Target, a winged helix DNA-binding domain-containing protein from a Thermoprotei archaeon: MGLSEILKTANKIDPLLSNTTRLLILASLYIIGPMYEADLVKFLKISWGKLASHLTKLEEAGYIKKQIVIGEDRPRVLVKPTKLGITKLHQHLETLTQLHQTLKKHTR

Starting antibody Fv, numbered sequentially along each chain: VH: EVQLVESGGGLVQPGGSLRLSCAASGFTFDNYSMHWVRQAPGKGLEWVASIYAYIDRTSYADSVKGRFTISADTSKNTAYLQMNSLRAEDTAVYYCARLYLDSPFSRYFDYWGQGTLVTVSS VL: DIQMTQSPSSLSASVGDRVTITCRASQSINNNLAWYQQKPGKAPKLLIYSASTLQSGVPSRFSGSRSGTDFTLTISSLQPEDFATYYCQQHNFGRSTFGQGTKVEIK

Here is the predicted structure of the unmutated complex.
Amino acid sequence: MGLSEILKTANKIDPLLSNTTRLLILASLYIIGPMYEADLVKFLKISWGKLASHLTKLEEAGYIKKQIVIGEDRPRVLVKPTKLGITKLHQHLETLTQLHQTLKKHTR
Amino acid sequence: EVQLVESGGGLVQPGGSLRLSCAASGFTFDNYSMHWVRQAPGKGLEWVASIYAYIDRTSYADSVKGRFTISADTSKNTAYLQMNSLRAEDTAVYYCARLYLDSPFSRYFDYWGQGTLVTVSS
Amino acid sequence: DIQMTQSPSSLSASVGDRVTITCRASQSINNNLAWYQQKPGKAPKLLIYSASTLQSGVPSRFSGSRSGTDFTLTISSLQPEDFATYYCQQHNFGRSTFGQGTKVEIK
């Protein structure tokens, strides 16, 4: 019974948002709004290469969009959340909440 | 040209309801959040609620939470404030304002509507 | 929520005077502070954002500065059209708060 509930909940976990960095990217965009890639690098304290890899995966899944913004001297890339991305974020967090409740129900 | 036009203000009894509208033109909501800011007669500015309509993220001042609901219709480029259980202290001019979202370190209201008066009185 | 304490609540000054208005944030907000001017019967107008950046079309007699959590709006030489109430504002995680306002009256 308890193990079956855990496995059913685990099947609902979003594989993209199971990565901590991608979860934090999308959560930051939800709370703060659109952010330049440079701000995300600073905010998350990760390399440009790692950020680029995670943003590619999020963009391919439709969780974020990129917009080139012409700045003072050079273009900058603005990262925006999408409705799909935020829906998936809430679903993922709800799944983790359900898993937590299942664990509490079967332990003291 | 950016324009914000509020409507829907008026006189209402305590406990009543009113719905404000903010029609926006000259921009779309994708890089902005829309805000309601109110000003009671002779008093300062008080932030009320916000919506980032692109993703439906909302926030409320504690003084209105549970009574007011902010929403938006992106196809009409319009934000709304549904005000329920109105009290005398909700009497104010209600401004719609937009807040630019392109940096976490640069958040300001660059355009404001003309305001609409809400009077809550017996 | 972050509280913005603005002072003075009002002041009187002559044309040509240097005027300073201060806001203190209850916690660090970095440079995420804006200043607005409001004339009677009108909506507020943005003067300064990011603590010190002048909005386009705002006269250069207006300036802003920051020291820690203390922010200052300065009008270097007060003009008759500067009679107004001034507000500071911060934004954090979808929520904003304003200072109480400073009414500037010209003698």

The site combines helical residues, including target Tyr30, Ile31, Ile32, Asp39 and Phe43, with the Gly33 to Tyr36 loop and a strand carrying Leu78, Lys80 and Pro81. The antibody starts out binding mainly through CDR-H2 and CDR-H3, with some help from CDR-L3. All structures and binding effects described here are computed, and none has been measured.

## Heavy-chain Asp30Tyr + Tyr52Arg

Asp30 in CDR-H1 has no lasting contact with the target, and Tyr52 in CDR-H2 only grazes target Pro34. Predicted binding is much weaker than for the starting design, which remains the current lead. The mutant cannot be placed reliably on the target, so neither change can be singled out.

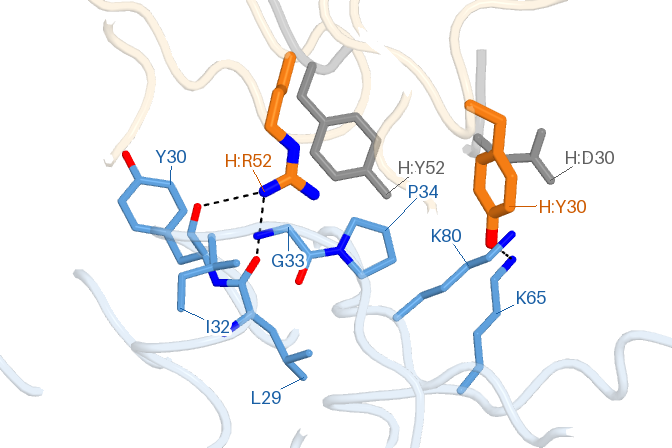
Heavy-chain Asp30Tyr + Tyr52Arg near target Tyr30, Pro34 and Lys80, with old side chains gray, new ones orange and target residues blue. Here and below, any dashes link polar atoms that lie close in one sampled model; only those that persist from model to model count as bonds in the text.

## Heavy-chain Arg57Lys

Arg57 in CDR-H2 lies against target Tyr30 and Ile31 and hydrogen-bonds to their backbone. With lysine, predicted binding is stronger, and this mutant becomes the current lead.

Lys57 keeps those hydrogen bonds and the packing against Tyr30. Heavy-chain Asn31, Tyr52 and Tyr54 gain contact with target Leu78, Pro81 and Lys80, respectively. The smaller charged group may let neighbouring residues settle closer.

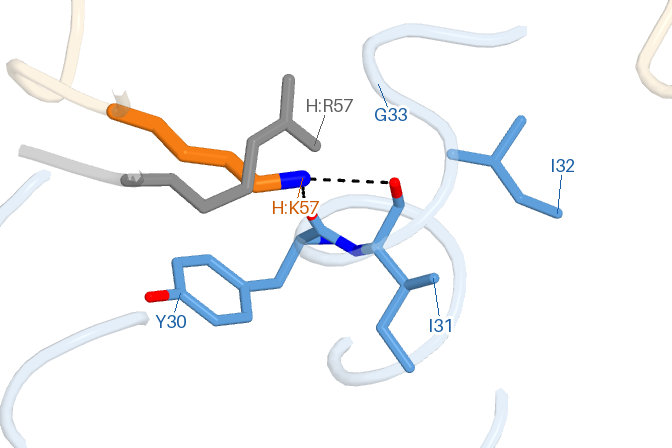
Heavy-chain Arg57Lys beside target Tyr30, Ile31 and Ile32.

## Heavy-chain Leu101Met

Leu101 in CDR-H3 rests against target Pro34 and Leu78. The change is predicted to be harmless, but brings no gain and is not kept. Methionine reaches Pro34 alone, apparently supplying enough nonpolar contact.

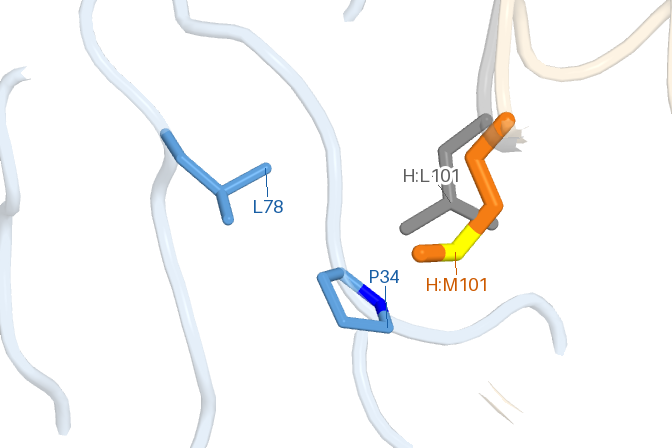
Heavy-chain Leu101Met with target Pro34 and Leu78.

## Heavy-chain Pro104Phe

Pro104 in CDR-H3 nestles among target Ile32, Met35, Asp39 and Phe43. Predicted binding is about the same, so proline stays. Phe104 gives up that packing but hydrogen-bonds to Asp39 through its backbone, while heavy-chain Leu101 gains packing and a backbone hydrogen bond with target Tyr36. These gains may offset the loss.

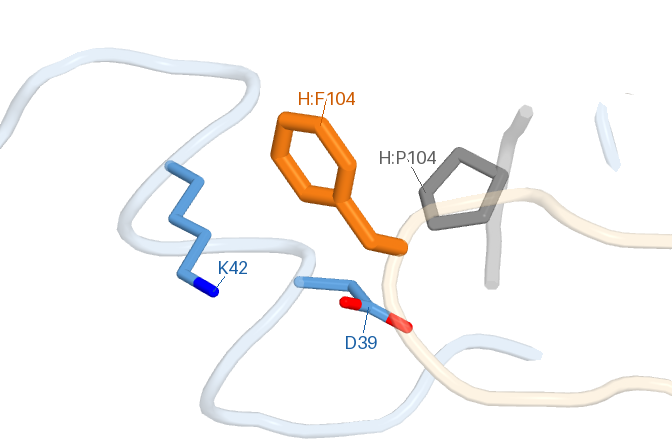
Heavy-chain Pro104Phe near target Asp39 and Lys42, with the old binder laid onto the new pose.

## Light-chain Phe93Leu

Phe93 in CDR-L3 covers target Ile31 and Ile32. Leucine is predicted to be harmless, and the current lead stands. It contacts only Ile31, which suggests that this nonpolar patch does not need an aromatic partner.

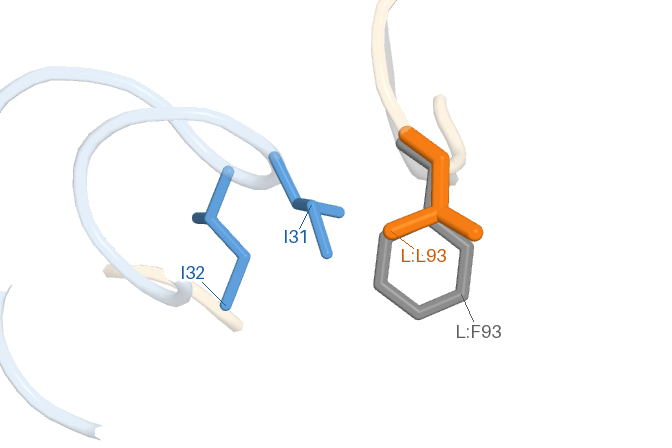
Light-chain Phe93Leu against target Ile31 and Ile32.

## Heavy-chain Lys57Ile + Pro104Gly

Lys57 hydrogen-bonds to the backbone of target Tyr30 and Ile31, and Pro104 sits against target Ile32, Met35, Asp39 and Phe43. Together the changes are predicted to be very harmful, and both are dropped. No dependable pose emerges. Isoleucine's side chain cannot donate hydrogen bonds, and glycine loses proline's bulk and rigidity, so either could contribute.

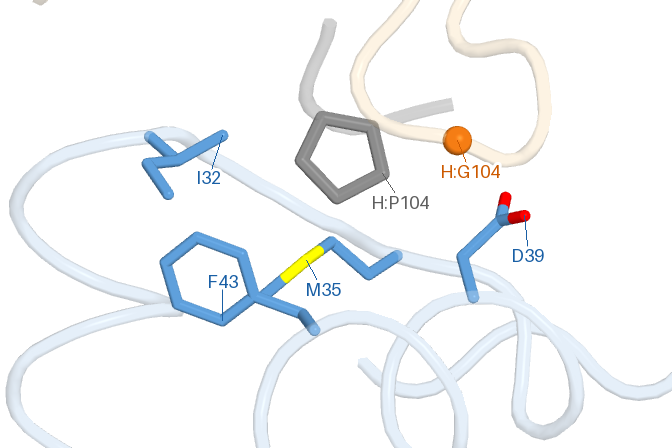
Heavy-chain Pro104Gly near target Ile32, Met35, Asp39 and Phe43, with the mutant laid onto the earlier design's pose.

## Light-chain Ser56Tyr

Ser56 in CDR-L2 makes no consistent contact with the target. Predicted binding is essentially unchanged, and serine is retained. Tyrosine finds no regular partner either, probably because the position lies outside the interface.

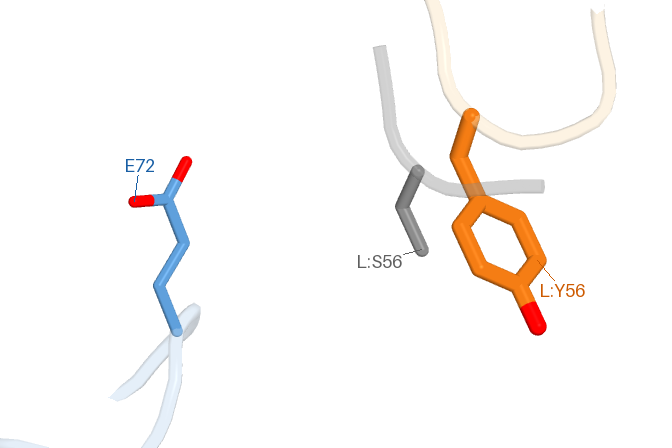
Light-chain Ser56Tyr with target Glu72.

## Heavy-chain Tyr100Asp

Tyr100 in CDR-H3 just brushes target Arg76. The change is predicted to be harmless and is not carried forward.

Asp100 makes no lasting contact, but the antibody shifts. Heavy-chain Asp102 gains contact with target Leu78 and a salt bridge to Lys80, and heavy-chain Pro104 reaches target Tyr36. Meanwhile, the packing that heavy-chain Asn31, Tyr52 and Tyr54 gained with Arg57Lys disappears. The trade seems to be even.

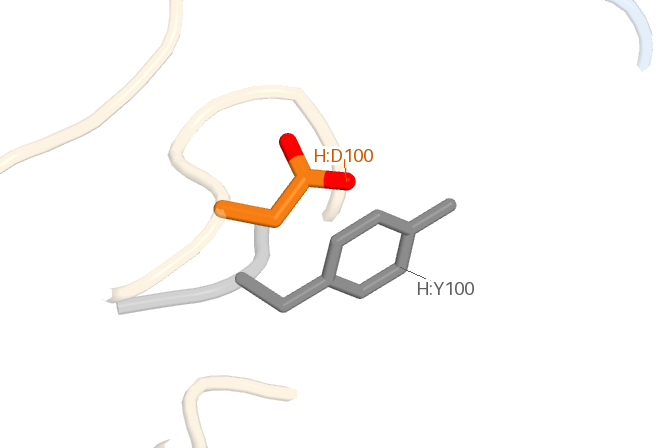
Heavy-chain Tyr100Asp, with the old binder laid onto the new pose and no target residue close enough to draw.

## Heavy-chain Asp30Trp + Asn31Val

In CDR-H1, Asp30 grazes target Lys80, while Asn31 hydrogen-bonds to target Gln67 and Lys80 and leans on Leu78. Predicted binding is far weaker, and the pair is discarded. The mutant's position on the target is uncertain. Valine cannot reproduce the amide's hydrogen bonds, though the bulky tryptophan could also be responsible.

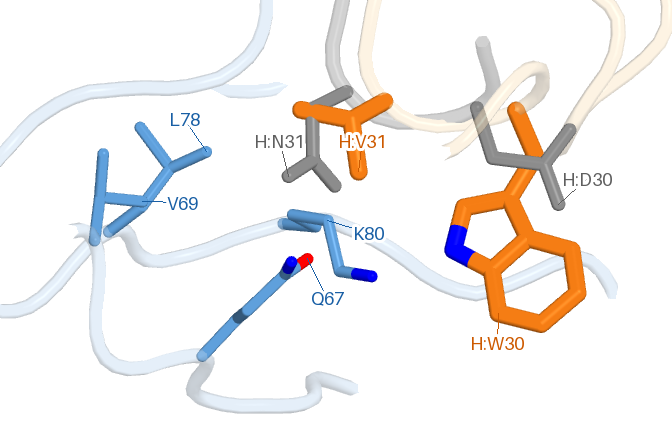
Heavy-chain Asp30Trp + Asn31Val near target Gln67, Val69, Leu78 and Lys80.

## Heavy-chain Asn31Gly

This mutant alters only Asn31, the partner of target Gln67, Leu78 and Lys80. Glycine is predicted to be very harmful, so asparagine stays.

Gly31 has no sustained hold on the target. Heavy-chain Tyr54 also loses target Lys80 and Thr82, and heavy-chain Phe105 loses target Phe43. The asparagine side chain probably helps seat the wider interface.

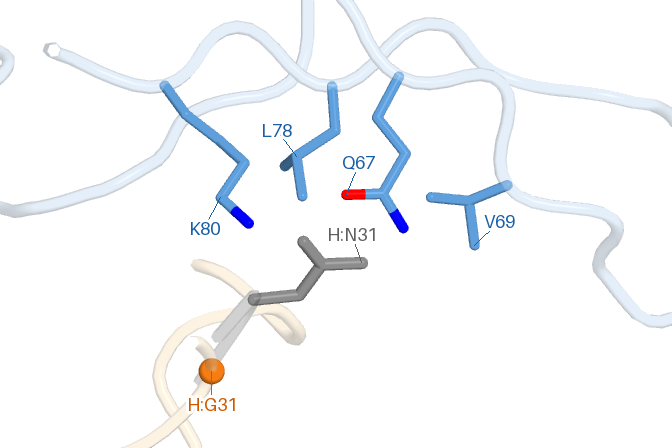
Heavy-chain Asn31Gly facing target Gln67, Leu78 and Lys80.

## Heavy-chain Lys57Leu

Lys57 lies along target Tyr30 and hydrogen-bonds to the backbone there and at Ile31. Predicted binding is weaker with leucine, and the current lead is unchanged.

Leu57 still touches Tyr30, but the hydrogen bonds are gone, and heavy-chain Ile55 loses its own contact with Tyr30. The exposed backbone carbonyls appear to need a donor, which lysine and arginine offer and leucine and isoleucine do not.

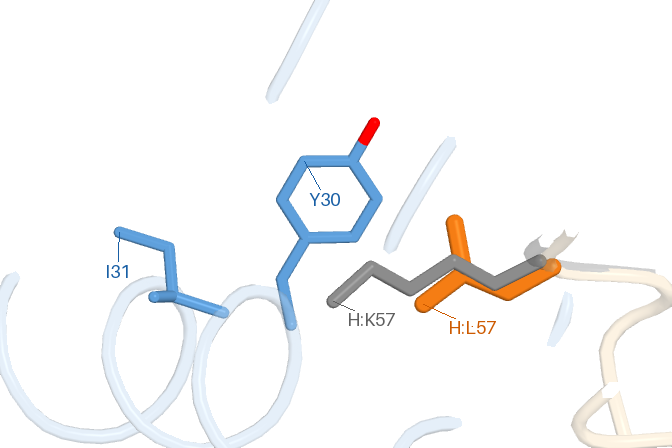
Heavy-chain Lys57Leu beside target Tyr30 and Ile31.

## Heavy-chain Asp102Pro + light-chain Phe93Pro

Asp102 in CDR-H3 lightly touches target Tyr36, Asp39 and Arg76, while Phe93 covers target Ile31 and Ile32. The pair is predicted to be helpful, and both prolines enter the current lead.

Pro102 only skims Tyr36 and Asp39, and Pro93 retains both isoleucines, so the contacts do not explain the gain. Stiffer loops, or one less negative charge near Asp39, might help. Neither change is tested alone.

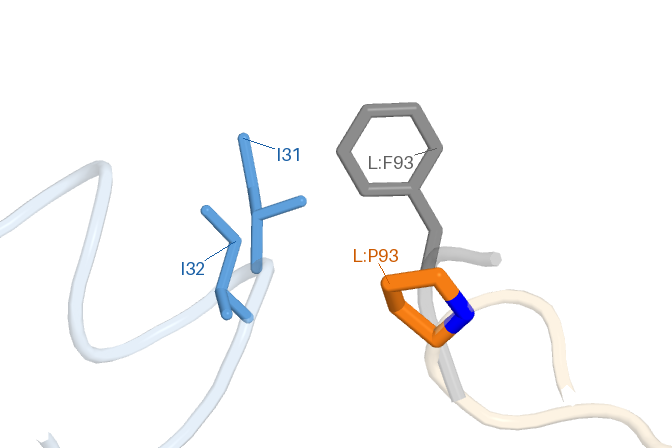
Light-chain Phe93Pro against target Ile31 and Ile32.

## Heavy-chain Asn31Asp

In the current lead, Asn31 rests against target Leu78. Predicted binding is weaker with aspartate, and the change is dropped.

Asp31 forms a salt bridge with target Lys80 in place of the Leu78 contact, and heavy-chain Phe105 gains target Asp39 and Lys42. The salt bridge may not repay the cost of stripping water from a charge beside nonpolar Leu78.

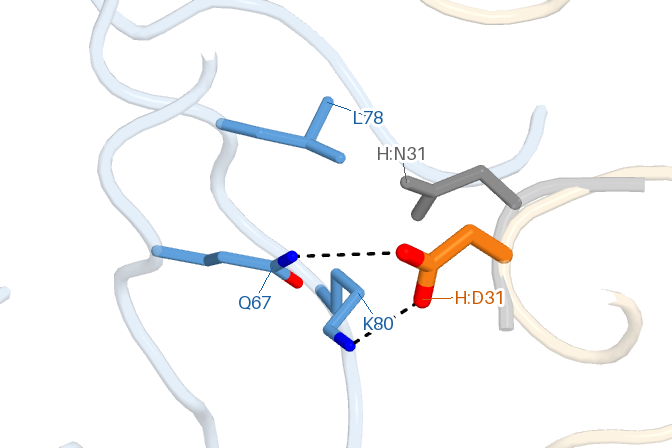
Heavy-chain Asn31Asp near target Gln67, Leu78 and Lys80.

## Heavy-chain Tyr100Ile

Tyr100 now makes only glancing contact with target Tyr36. Isoleucine gives stronger predicted binding and joins the current lead.

Ile100 has no regular target partner, but heavy-chain Leu101 moves from target Pro34 to Tyr36, and heavy-chain Pro102 settles against target Ile32 and Gly33. Heavy-chain Asp56 loses a salt bridge to target Lys83, and heavy-chain Arg107 loses a hydrogen bond to the target Ile32 backbone. The benefit is probably indirect, through the shape of CDR-H3. Aspartate gave no gain in an earlier lead, so simply removing the ring may not suffice.

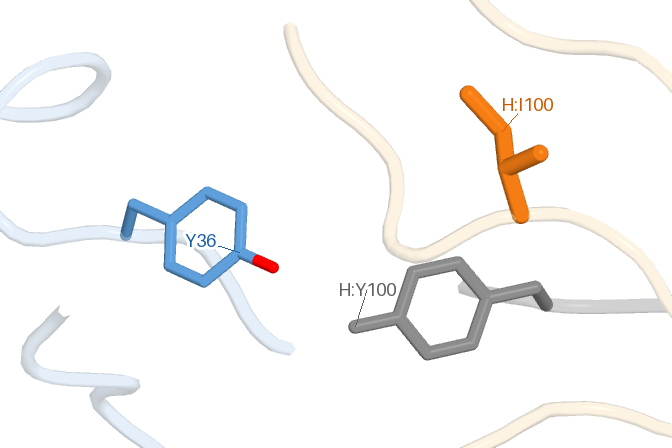
Heavy-chain Tyr100Ile with target Tyr36.

## Heavy-chain Leu101Met revisited

Leu101 now lies against target Tyr36 and Leu78. Methionine is again predicted to be harmless, and leucine stays. Met101 keeps both partners and adds target Pro34, suggesting that either nonpolar side chain fills the space adequately.

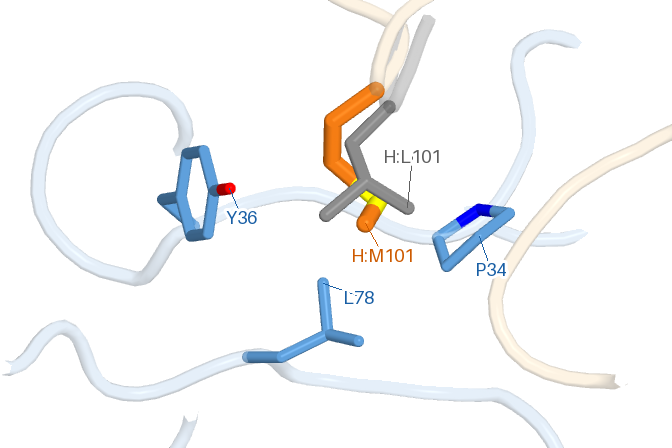
Heavy-chain Leu101Met among target Pro34, Tyr36 and Leu78.

## Heavy-chain Asp30Tyr + Ser103Gln

Asp30 brushes target Lys80, and Ser103 in CDR-H3 sits against target Asp39. This combination is predicted to be harmful and is set aside.

The new tyrosine still only grazes Lys80, while Gln103 has little contact with Asp39. Light-chain Pro93 loses target Ile32, although heavy-chain Asn31 gains a hydrogen bond to target Gln67 and heavy-chain Pro104 reaches Asp39. Glutamine may fit less snugly than serine, but its effect cannot be separated from the tyrosine's.

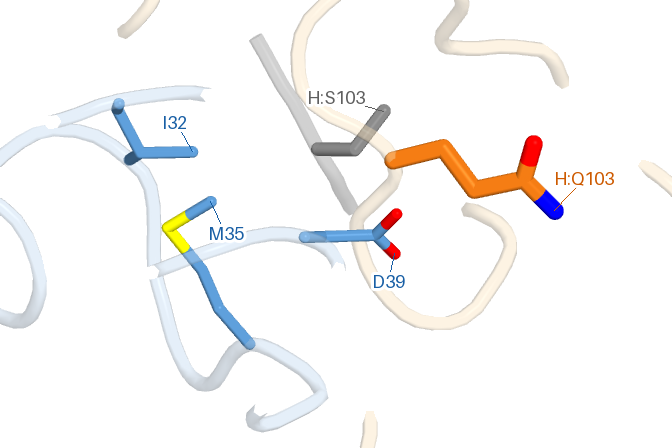
Heavy-chain Ser103Gln near target Ile32, Met35 and Asp39.

## Heavy-chain Ile55Phe + Pro104Gly

Ile55 in CDR-H2 fits among target Tyr30, Pro81, Thr82, Lys83 and Ile86, while Pro104 contacts target Ile32, Met35 and Phe43. Predicted binding is much weaker, and neither change is kept.

Phe55 holds only Pro81 and Ile86, and Gly104 swaps its packing for a backbone hydrogen bond to Asp39. Heavy-chain Tyr52 and Tyr54 lose target Pro81, and Tyr54 also loses Lys80. New contacts from heavy-chain Asn31, Pro102 and Phe105 apparently cannot compensate. The larger ring may displace CDR-H2 while glycine loosens CDR-H3, but their separate effects are unknown.

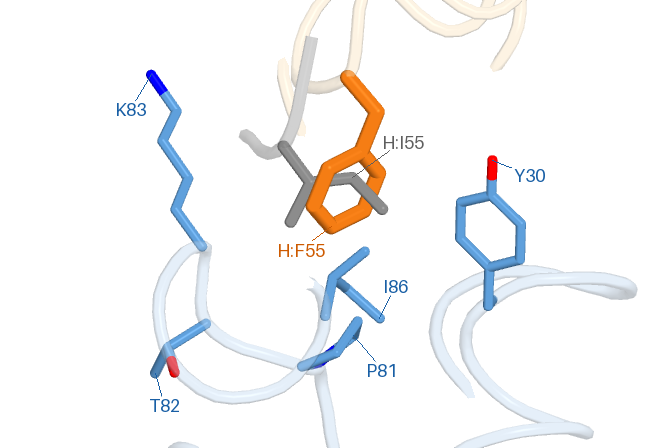
Heavy-chain Ile55Phe among target Tyr30, Pro81, Thr82, Lys83 and Ile86.

## The resulting design

The best design carries heavy-chain Arg57Lys + Tyr100Ile + Asp102Pro and light-chain Phe93Pro. Its predicted binding is far stronger than at the start, and its interface is modelled with confidence.

Final sequence: VH: EVQLVESGGGLVQPGGSLRLSCAASGFTFDNYSMHWVRQAPGKGLEWVASIYAYIDKTSYADSVKGRFTISADTSKNTAYLQMNSLRAEDTAVYYCARLILPSPFSRYFDYWGQGTLVTVSS VL: DIQMTQSPSSLSASVGDRVTITCRASQSINNNLAWYQQKPGKAPKLLIYSASTLQSGVPSRFSGSRSGTDFTLTISSLQPEDFATYYCQQHNPGRSTFGQGTKVEIK

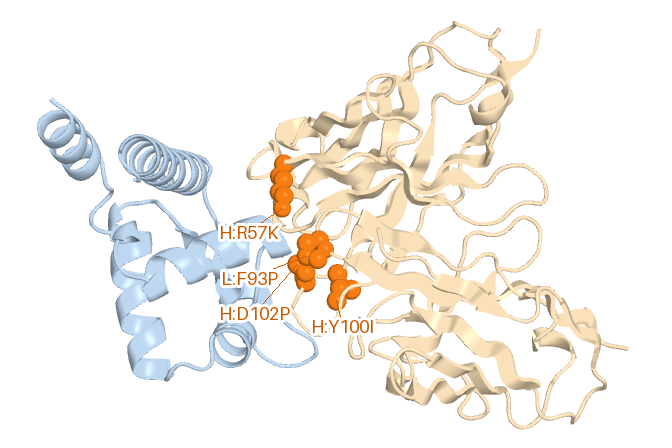
The whole final complex, with the target pale blue, the binder pale orange and side chains that differ from the start as orange spheres.

## What the target wants

The predictions favor a hydrogen-bond donor at heavy-chain position 57, preferably lysine, for the backbone of target Tyr30 and Ile31. At heavy-chain position 31 they favor asparagine, whose neutral amide can lie against target Leu78 and bond to Lys80. Heavy-chain Tyr52, Tyr54 and Ile55 supply the packing around target Pro81, though none is tested alone.

Across target Ile31 to Tyr36, the favored surface is largely nonpolar: leucine or methionine at heavy-chain position 101, and prolines at heavy-chain positions 102 and 104 and light-chain position 93. Phenylalanine is also tolerated at 104, and leucine at 93. Behind these contacts, isoleucine at heavy-chain position 100 seems to shape the loop favorably.

In the heavy chain, the predictions argue against a purely nonpolar side chain at 57 and against glycine or aspartate at 31. Glycine at 104 and large aromatics at 30 or 55 also deserve caution, although they appear only in paired changes. An added salt bridge or contact does not by itself mean stronger predicted binding.